Target, a DUF7041 domain-containing protein from Trichinella: MIPSRRNMNDAGHPSSNAVSTTLTVPTFNAVDRKLWFLRLDLFFQHQHIFDEFDKLHMALSAMPDEMVADLWDFLPNALNLPDPFTTFKHLCLKRTAQTKDQRILQALMNEELNDDKPSQFLRRLQRLLGGASDDIVESLFFSKLPLPIRTALVPFQDRPLIERAELADQIAAV

Starting binder, a 63-residue minibinder: MIRRFEDILDPKEDKRAAKILNRLYEANIKRREEEGIPFKSHRRERIPLPDGNYKLIYTYEYP

Backbone model:
Amino acid sequence: MIPSRRNMNDAGHPSSNAVSTTLTVPTFNAVDRKLWFLRLDLFFQHQHIFDEFDKLHMALSAMPDEMVADLWDFLPNALNLPDPFTTFKHLCLKRTAQTKDQRILQALMNEELNDDKPSQFLRRLQRLLGGASDDIVESLFFSKLPLPIRTALVPFQDRPLIERAELADQIAAV
Amino acid sequence: MIRRFEDILDPKEDKRAAKILNRLYEANIKRREEEGIPFKSHRRERIPLPDGNYKLIYTYEYP
Repeated sequence: MIPSRRNMNDAGHPSSNAVSTTLTVPTFNAVDRKLWFLRLDLFFQHQHIFDEFDKLHMALSAMPDEMVADLWDFLPNALNLPDPFTTFKHLCLKRTAQTKDQRILQALMNEELNDDKPSQFLRRLQRLLGGASDDIVESLFFSKLPLPIRTALVPFQDRPLIERAELADQIAAV
Repeated sequence: MIRRFEDILDPKEDKRAAKILNRLYEANIKRREEEGIPFKSHRRERIPLPDGNYKLIYTYEYP
């Protein structure tokens, strides 16, 4: 276990001259999240941490910012439930159980631009297709744009995809 | 008892992580108020770091 600067169960705040002892939460493992949650549960048992909000706070503090940001779509709802850490864990593990092929198929069949801005739609596709190649995400994004918008973007093929999505926002606003 | 939670955030990245952590802070306070066992004190701090990131610190003092 690698020590972390994250401060769990530390009683040292705001001691005048005391050096705070930093308790170490298991390092987030994006590749094997089941293992990470197992290590978390063992850490909580050993440190006698039972409060669901404390557990959730420690878990989120151990995660990279980009991973926490990806939870925007379900974490606020979990915070209103009686067992927010247990709920978070189950939703995290359920989401990662979907195969890459299922996520691609869902995006091909079910995801549409609707009335979203193109840039919001691109971010939704990137979230759903996490781990898919940039070429697949780009192809799907453009395939779902209305033809007038797609045609207007042809001169900008050399620009990064996010810039083209933002240009599409401006074109759609007209 | 006092617990302190720290996160290091990049101000140039998507701010949704900071918003989620702030929602957790607010929900934790609200939950304890509704249960009739509020924190004795609570504080949120944002400290700029030399590398351009910032540290977000949540401190709770339990009754």

The site was a largely helical surface of the target. The binder's first helix laid I20 and L24 against target F53, L56, H57, L60, W72, L75 and L79, while its first strand placed F5 on target H57 and M58. Salt bridges joined binder R3, D7 and R31 to target D54, R6 and D51, respectively. All structures and effects on binding described here were computed, not measured in a laboratory.

With A17D, the binder's predicted affinity fell below that of the starting design, which served as the first lead. A17, in the first helix, had only grazed target D65, and the variant could not be placed with confidence. An aspartate there may have been repelled by D65.

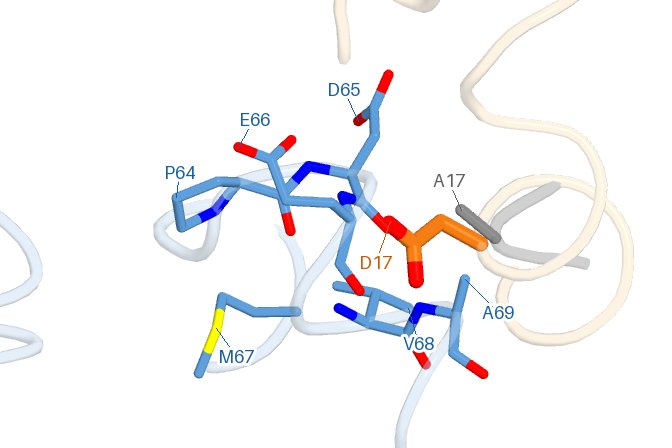
A17D laid onto the earlier pose near target D65, V68 and A69, with the old side chain gray, the new one orange and target residues blue. These views use one predicted model apiece and draw its polar contacts as dashes; the description keeps to bonds found in a majority of the models.

Applied to the current lead, R4S disfavored binding in the model. Binder R4, on the first strand, had merely brushed target M8 and H13, yet the serine variant had no reliable pose. Such faint contacts did not explain the loss.

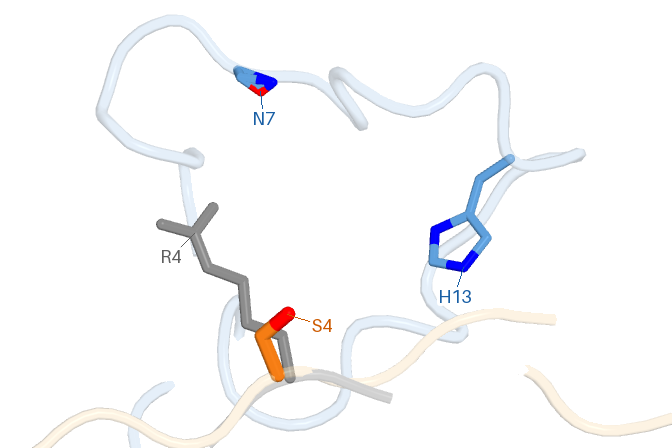
R4S, with target N7 and H13.

The design bearing F5S/R31V was predicted to underperform the current lead. Its placement was uncertain. Binder F5 had rested on target H57 and M58, and R31 had paired with D51 while leaning on F53. Serine lacks the ring and valine lacks the charge and reach, so either mutation could have been responsible.

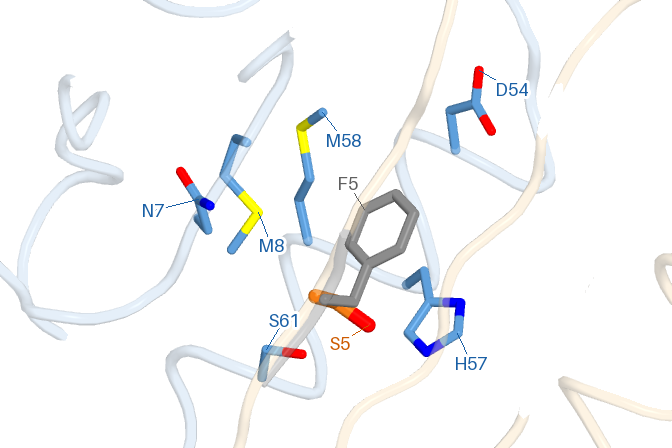
F5S laid onto the earlier pose, with target D54, H57, M58 and S61.

When the binder carried D7E, its expected affinity dropped. D7, on the first strand, had formed a salt bridge with target R6 and a hydrogen bond to S61, whereas the variant found no dependable pose. Since the charge was conserved, the extra methylene probably put the carboxylate out of position.

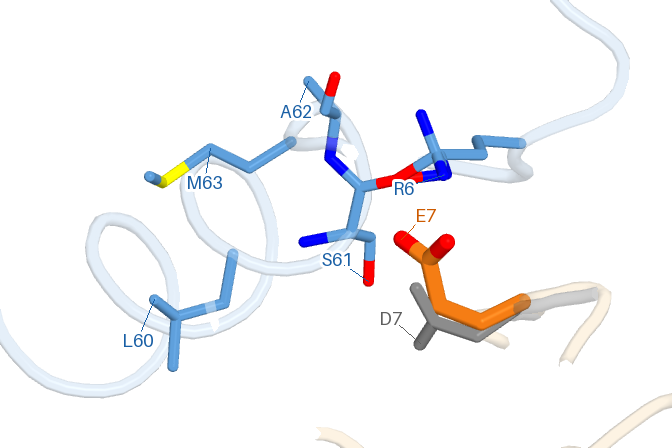
D7E laid onto the earlier pose, with target R6 and S61.

K55A was predicted to be binding-neutral. Neither lysine nor alanine at this third-strand position made lasting contact with the target. The pose shifted, bringing binder L9 against target R5 and I20 against P76, without net benefit.

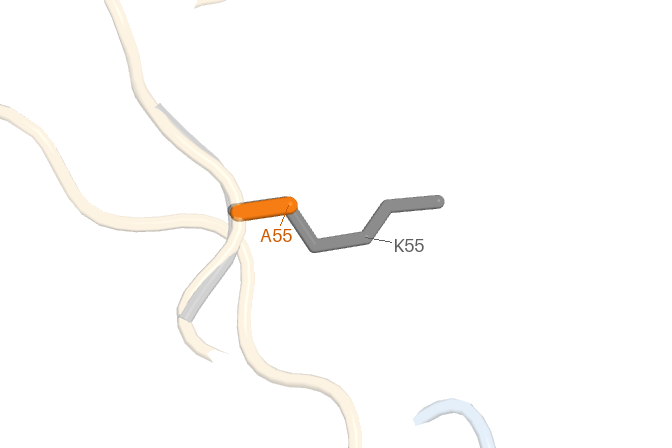
K55A, with the old binder laid onto the new pose and no target residue close enough to draw.

The design bearing K55M performed like the current lead in the model. The pose moved again, but methionine also stayed clear of the target, suggesting that position 55 contributed little to the interface.

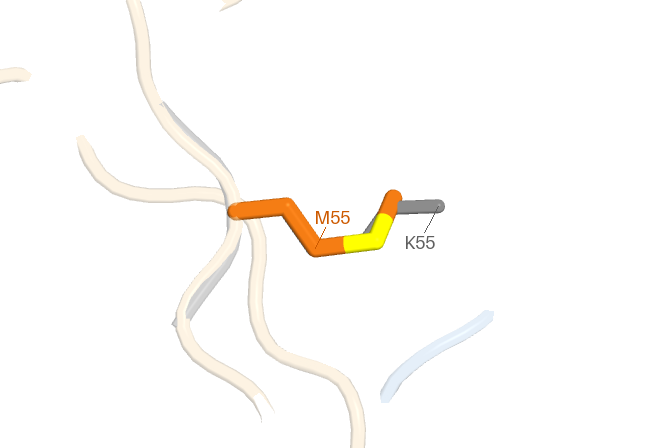
K55M, with the old binder laid onto the new pose and no target residue within drawing range.

With N28I, computed affinity declined. Binder N28, in the first helix, had lain against target F53, and the variant could not be positioned reliably. Although isoleucine is more hydrophobic, its branched shape may have fitted poorly beside that ring.

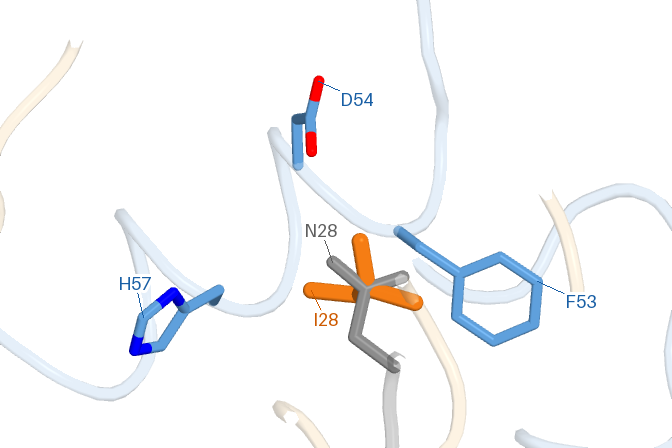
N28I, with target F53, D54 and H57.

Applied to the current lead, L9N left predicted binding about the same. L9, on the first strand, had no persistent partner, while the asparagine formed a hydrogen bond to target D65. However, binder D7 lost its bond to S61 and came close to the like-charged D65, which may have offset the gain.

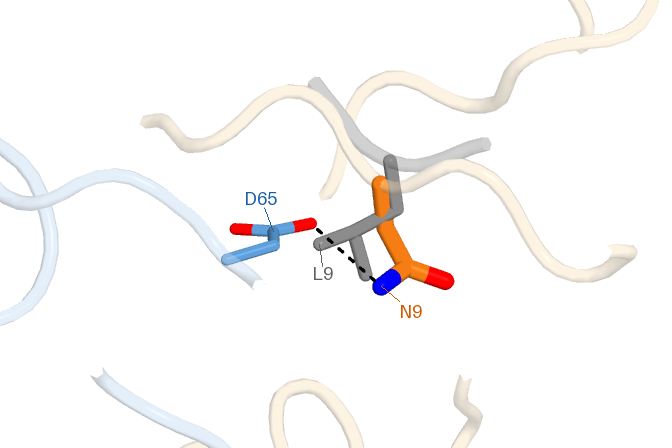
L9N, with target D65.

The design bearing A17L outperformed the current lead in the prediction and replaced it. Where alanine had scarcely reached target D65, leucine packed against L60 and its backbone formed a hydrogen bond to D65. Binder I20 also gained contact with L79. The larger side chain appeared to fill unused space without bringing a negative charge near D65.

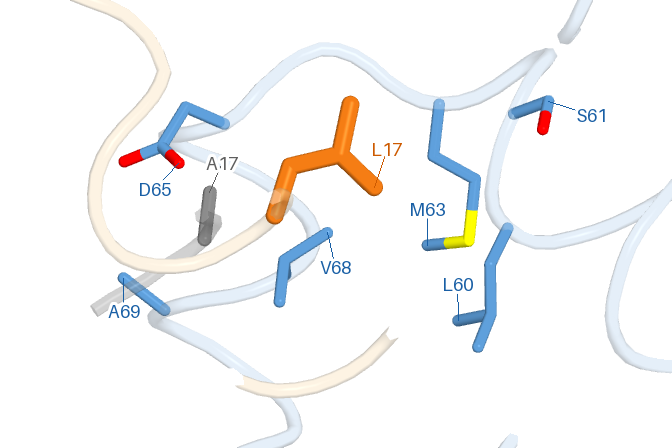
A17L, with target L60, S61, D65 and V68.

When R16A was added, predicted affinity rose sharply, and the mutation was carried forward. In the lead, binder R16 had lain across target D65, A69 and W72, making a salt bridge and a backbone hydrogen bond with D65. Alanine instead nestled against V68 and A69.

Farther along the helix, binder A27 met target F53, and R31 exchanged its salt bridge with D51 for hydrogen bonds to the backbone of L79 and L81, although binder L21 left target L60. Removing the bulky arginine probably let the helix seat more favorably, outweighing the lost ion pairs.

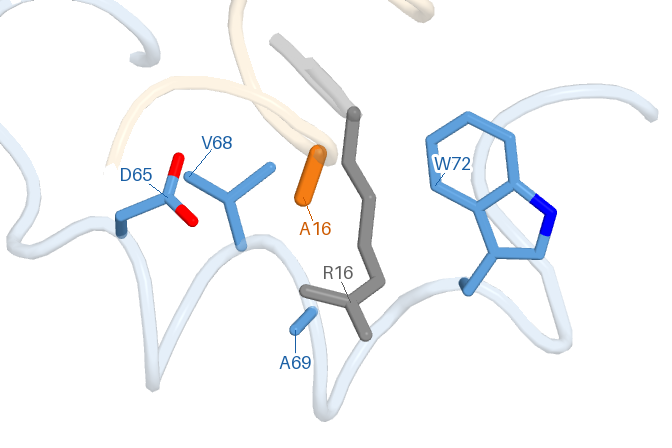
R16A, with target D65, V68, A69 and W72.

Applied to the current lead, A27I disfavored modelled binding. Isoleucine kept the alanine's contact with target F53 and added L79, which binder R23 now touched as well. These added contacts did not account for the decline, though β-branched residues generally suit helices less well than alanine does.

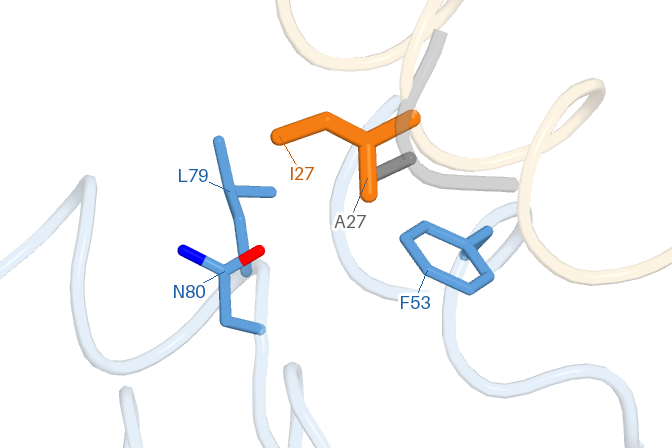
A27I, with target F53, L79 and N80.

The design bearing L17K/I37R was predicted to outperform the current lead and became the new one. Binder L17 had packed on target R5 and L60. Lysine instead ran along S61, D65 and V68 and formed hydrogen bonds to the backbone of S61 and M63, keeping its own backbone bond to D65. Binder K15 gained a backbone bond to D65, and L21 returned to L60.

Lysine suited this spot chemically, with a long stem for packing and an amine for backbone carbonyls. Loop position 37 made no stable target contact with either residue. The contacts therefore pointed to K17, but neither mutation was tested alone.

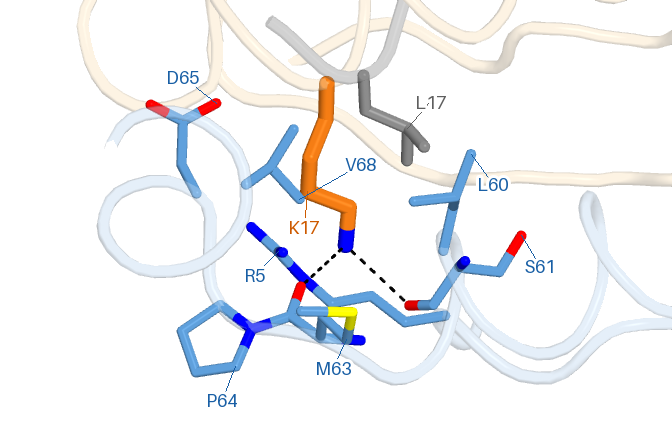
L17K, with target S61, M63, D65 and V68.

With F5Q/K17M, expected affinity fell steeply. Binder Q5 formed a hydrogen bond to target D54 and still touched H57, but lacked the phenylalanine's packing on D54 and M58. M17 lay against R5, L60, S61 and V68 and kept the backbone bond to D65, yet could not reproduce the lysine's bonds to S61 and M63. Binder I8 and A27 picked up target R6 and L79, respectively, while K15 lost D65, L21 lost L60 and L24 lost L79. Both mutations plausibly weakened an anchor, and their shares could not be separated.

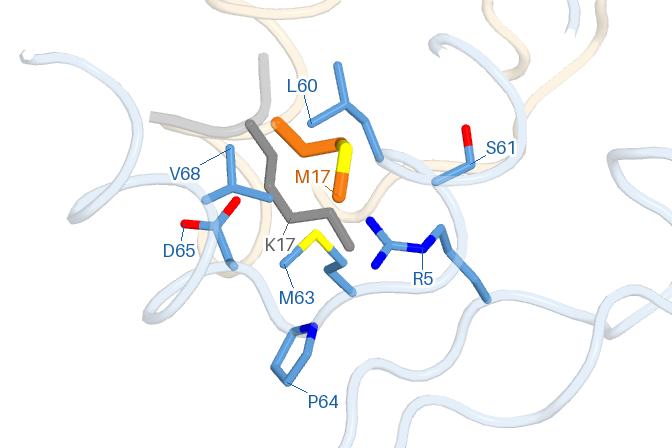
K17M, with target R5, L60, S61, M63 and V68.

Applied to the current lead, R4K was neutral for predicted binding. Neither side chain held a consistent target contact, and the only addition was binder I20 touching P76. Together with the earlier serine result, this hinted that length or positive charge mattered at position 4, although the two were tested on different leads.

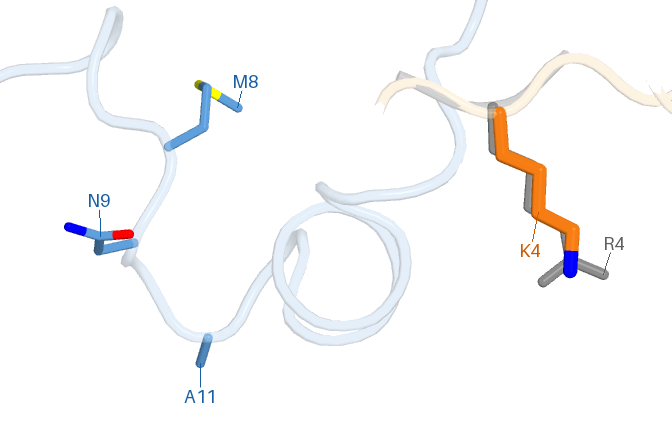
R4K, with target M8, N9 and A11.

The design bearing A27M roughly matched the current lead in the model. Like isoleucine before it, methionine touched target L79 as well as F53, and binder R32 formed a salt bridge with D51. The flexible, unbranched chain may have been easier to accommodate, but reaching L79 from this position again brought no advantage.

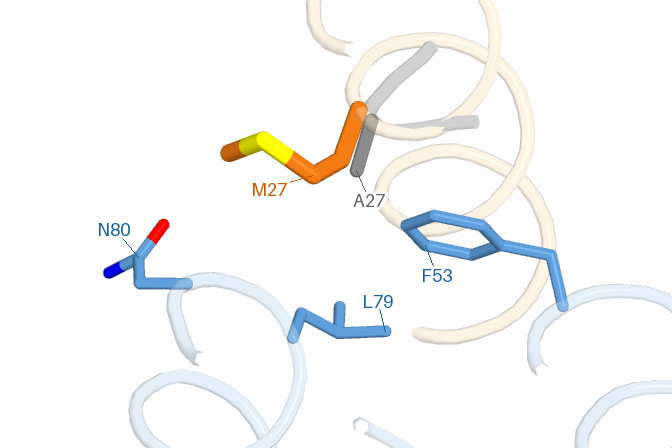
A27M, with target F53, L79 and N80.

When the binder carried K17E/L24K, its computed affinity dropped sharply. No credible pose remained. Glutamate removed the amine that had bonded to target S61 and M63 and put an acid near D65. Lysine introduced a charge where binder L24 had sat among target F53, L56, H57 and L79. Either change could have disrupted the interface.

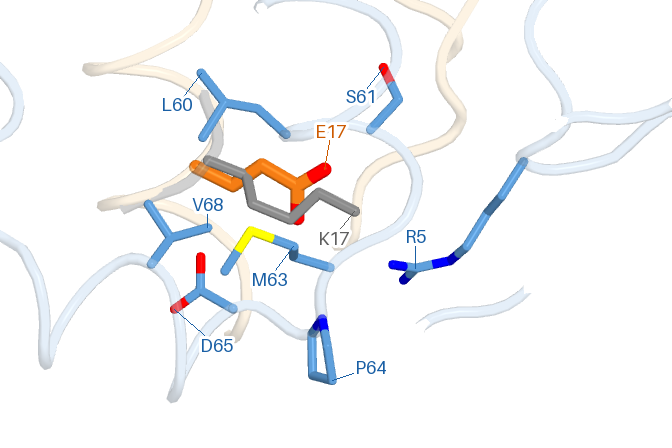
K17E laid onto the earlier pose, with target S61, M63 and D65.

Finally, E6I had little effect on predicted binding. Binder E6, on the first strand, had only skimmed target R5 and N7, whereas isoleucine packed on M8. Binder R32 gained a salt bridge with D51, but R3 lost its packing on D54 and K17 its packing on D65, an apparently even exchange.

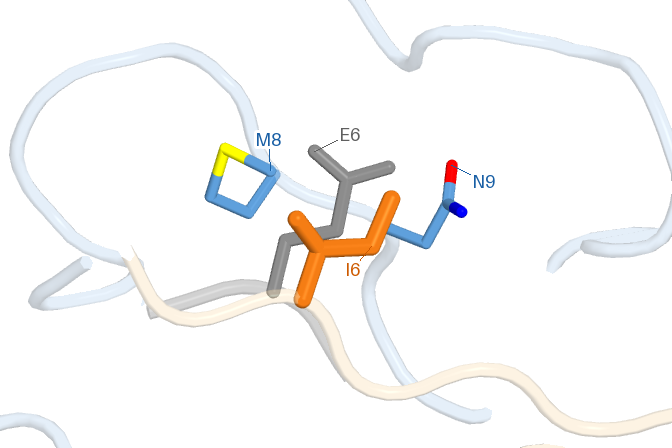
E6I, with target M8 and N9.

The best design overall carried R16A/A17K/I37R relative to the start. It had a confidently modelled interface and was predicted to bind far better than the starting binder.

Final binder: MIRRFEDILDPKEDKAKAKILNRLYEANIKRREEEGRPFKSHRRERIPLPDGNYKLIYTYEYP

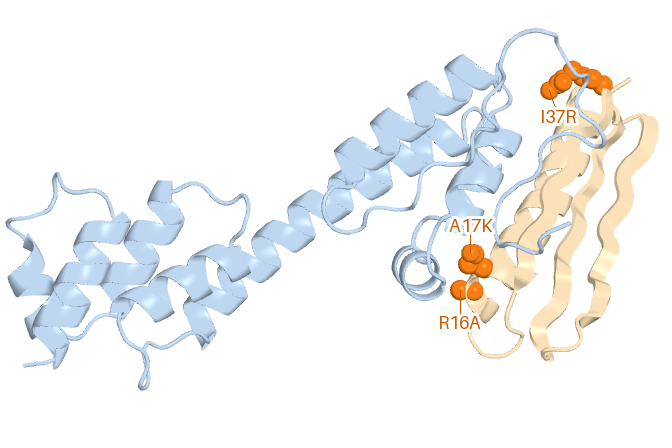
The final complex, with the target pale blue, the binder pale orange and side chains that differ from the start as orange spheres.

For this target, the predictions favored a helix with a hydrophobic face: binder I20, L21 and L24 covered the surface formed by target F53, L56, H57, L60, V68, W72, L75 and L79. Near the start of that helix, they favored a small residue at position 16, against V68 and A69, and a long one at 17. Leucine improved on alanine there, and lysine, bonding to the backbone of S61 and M63, was present in the best design alongside R37. Around target F53, the preferred set was a small A27, an unchanged N28 and R31 reaching the backbone of L79 and L81. On the strands, the best design retained an aromatic F5 over H57 and M58, a short acidic D7 bonding to H57 and S61, and R3 and Y62 as polar partners for D54.

The predictions argued against an acid at position 17, isoleucine at 27 or 28, glutamate at 7 and serine at 4. Polar replacements for F5, a charge at 24 and loss of R31 also appeared unfavorable, though each was tested only alongside another mutation. The substitutions tried at positions 6, 9 and 55 were tolerated without gain, and extra contacts alone did not reliably improve predicted binding.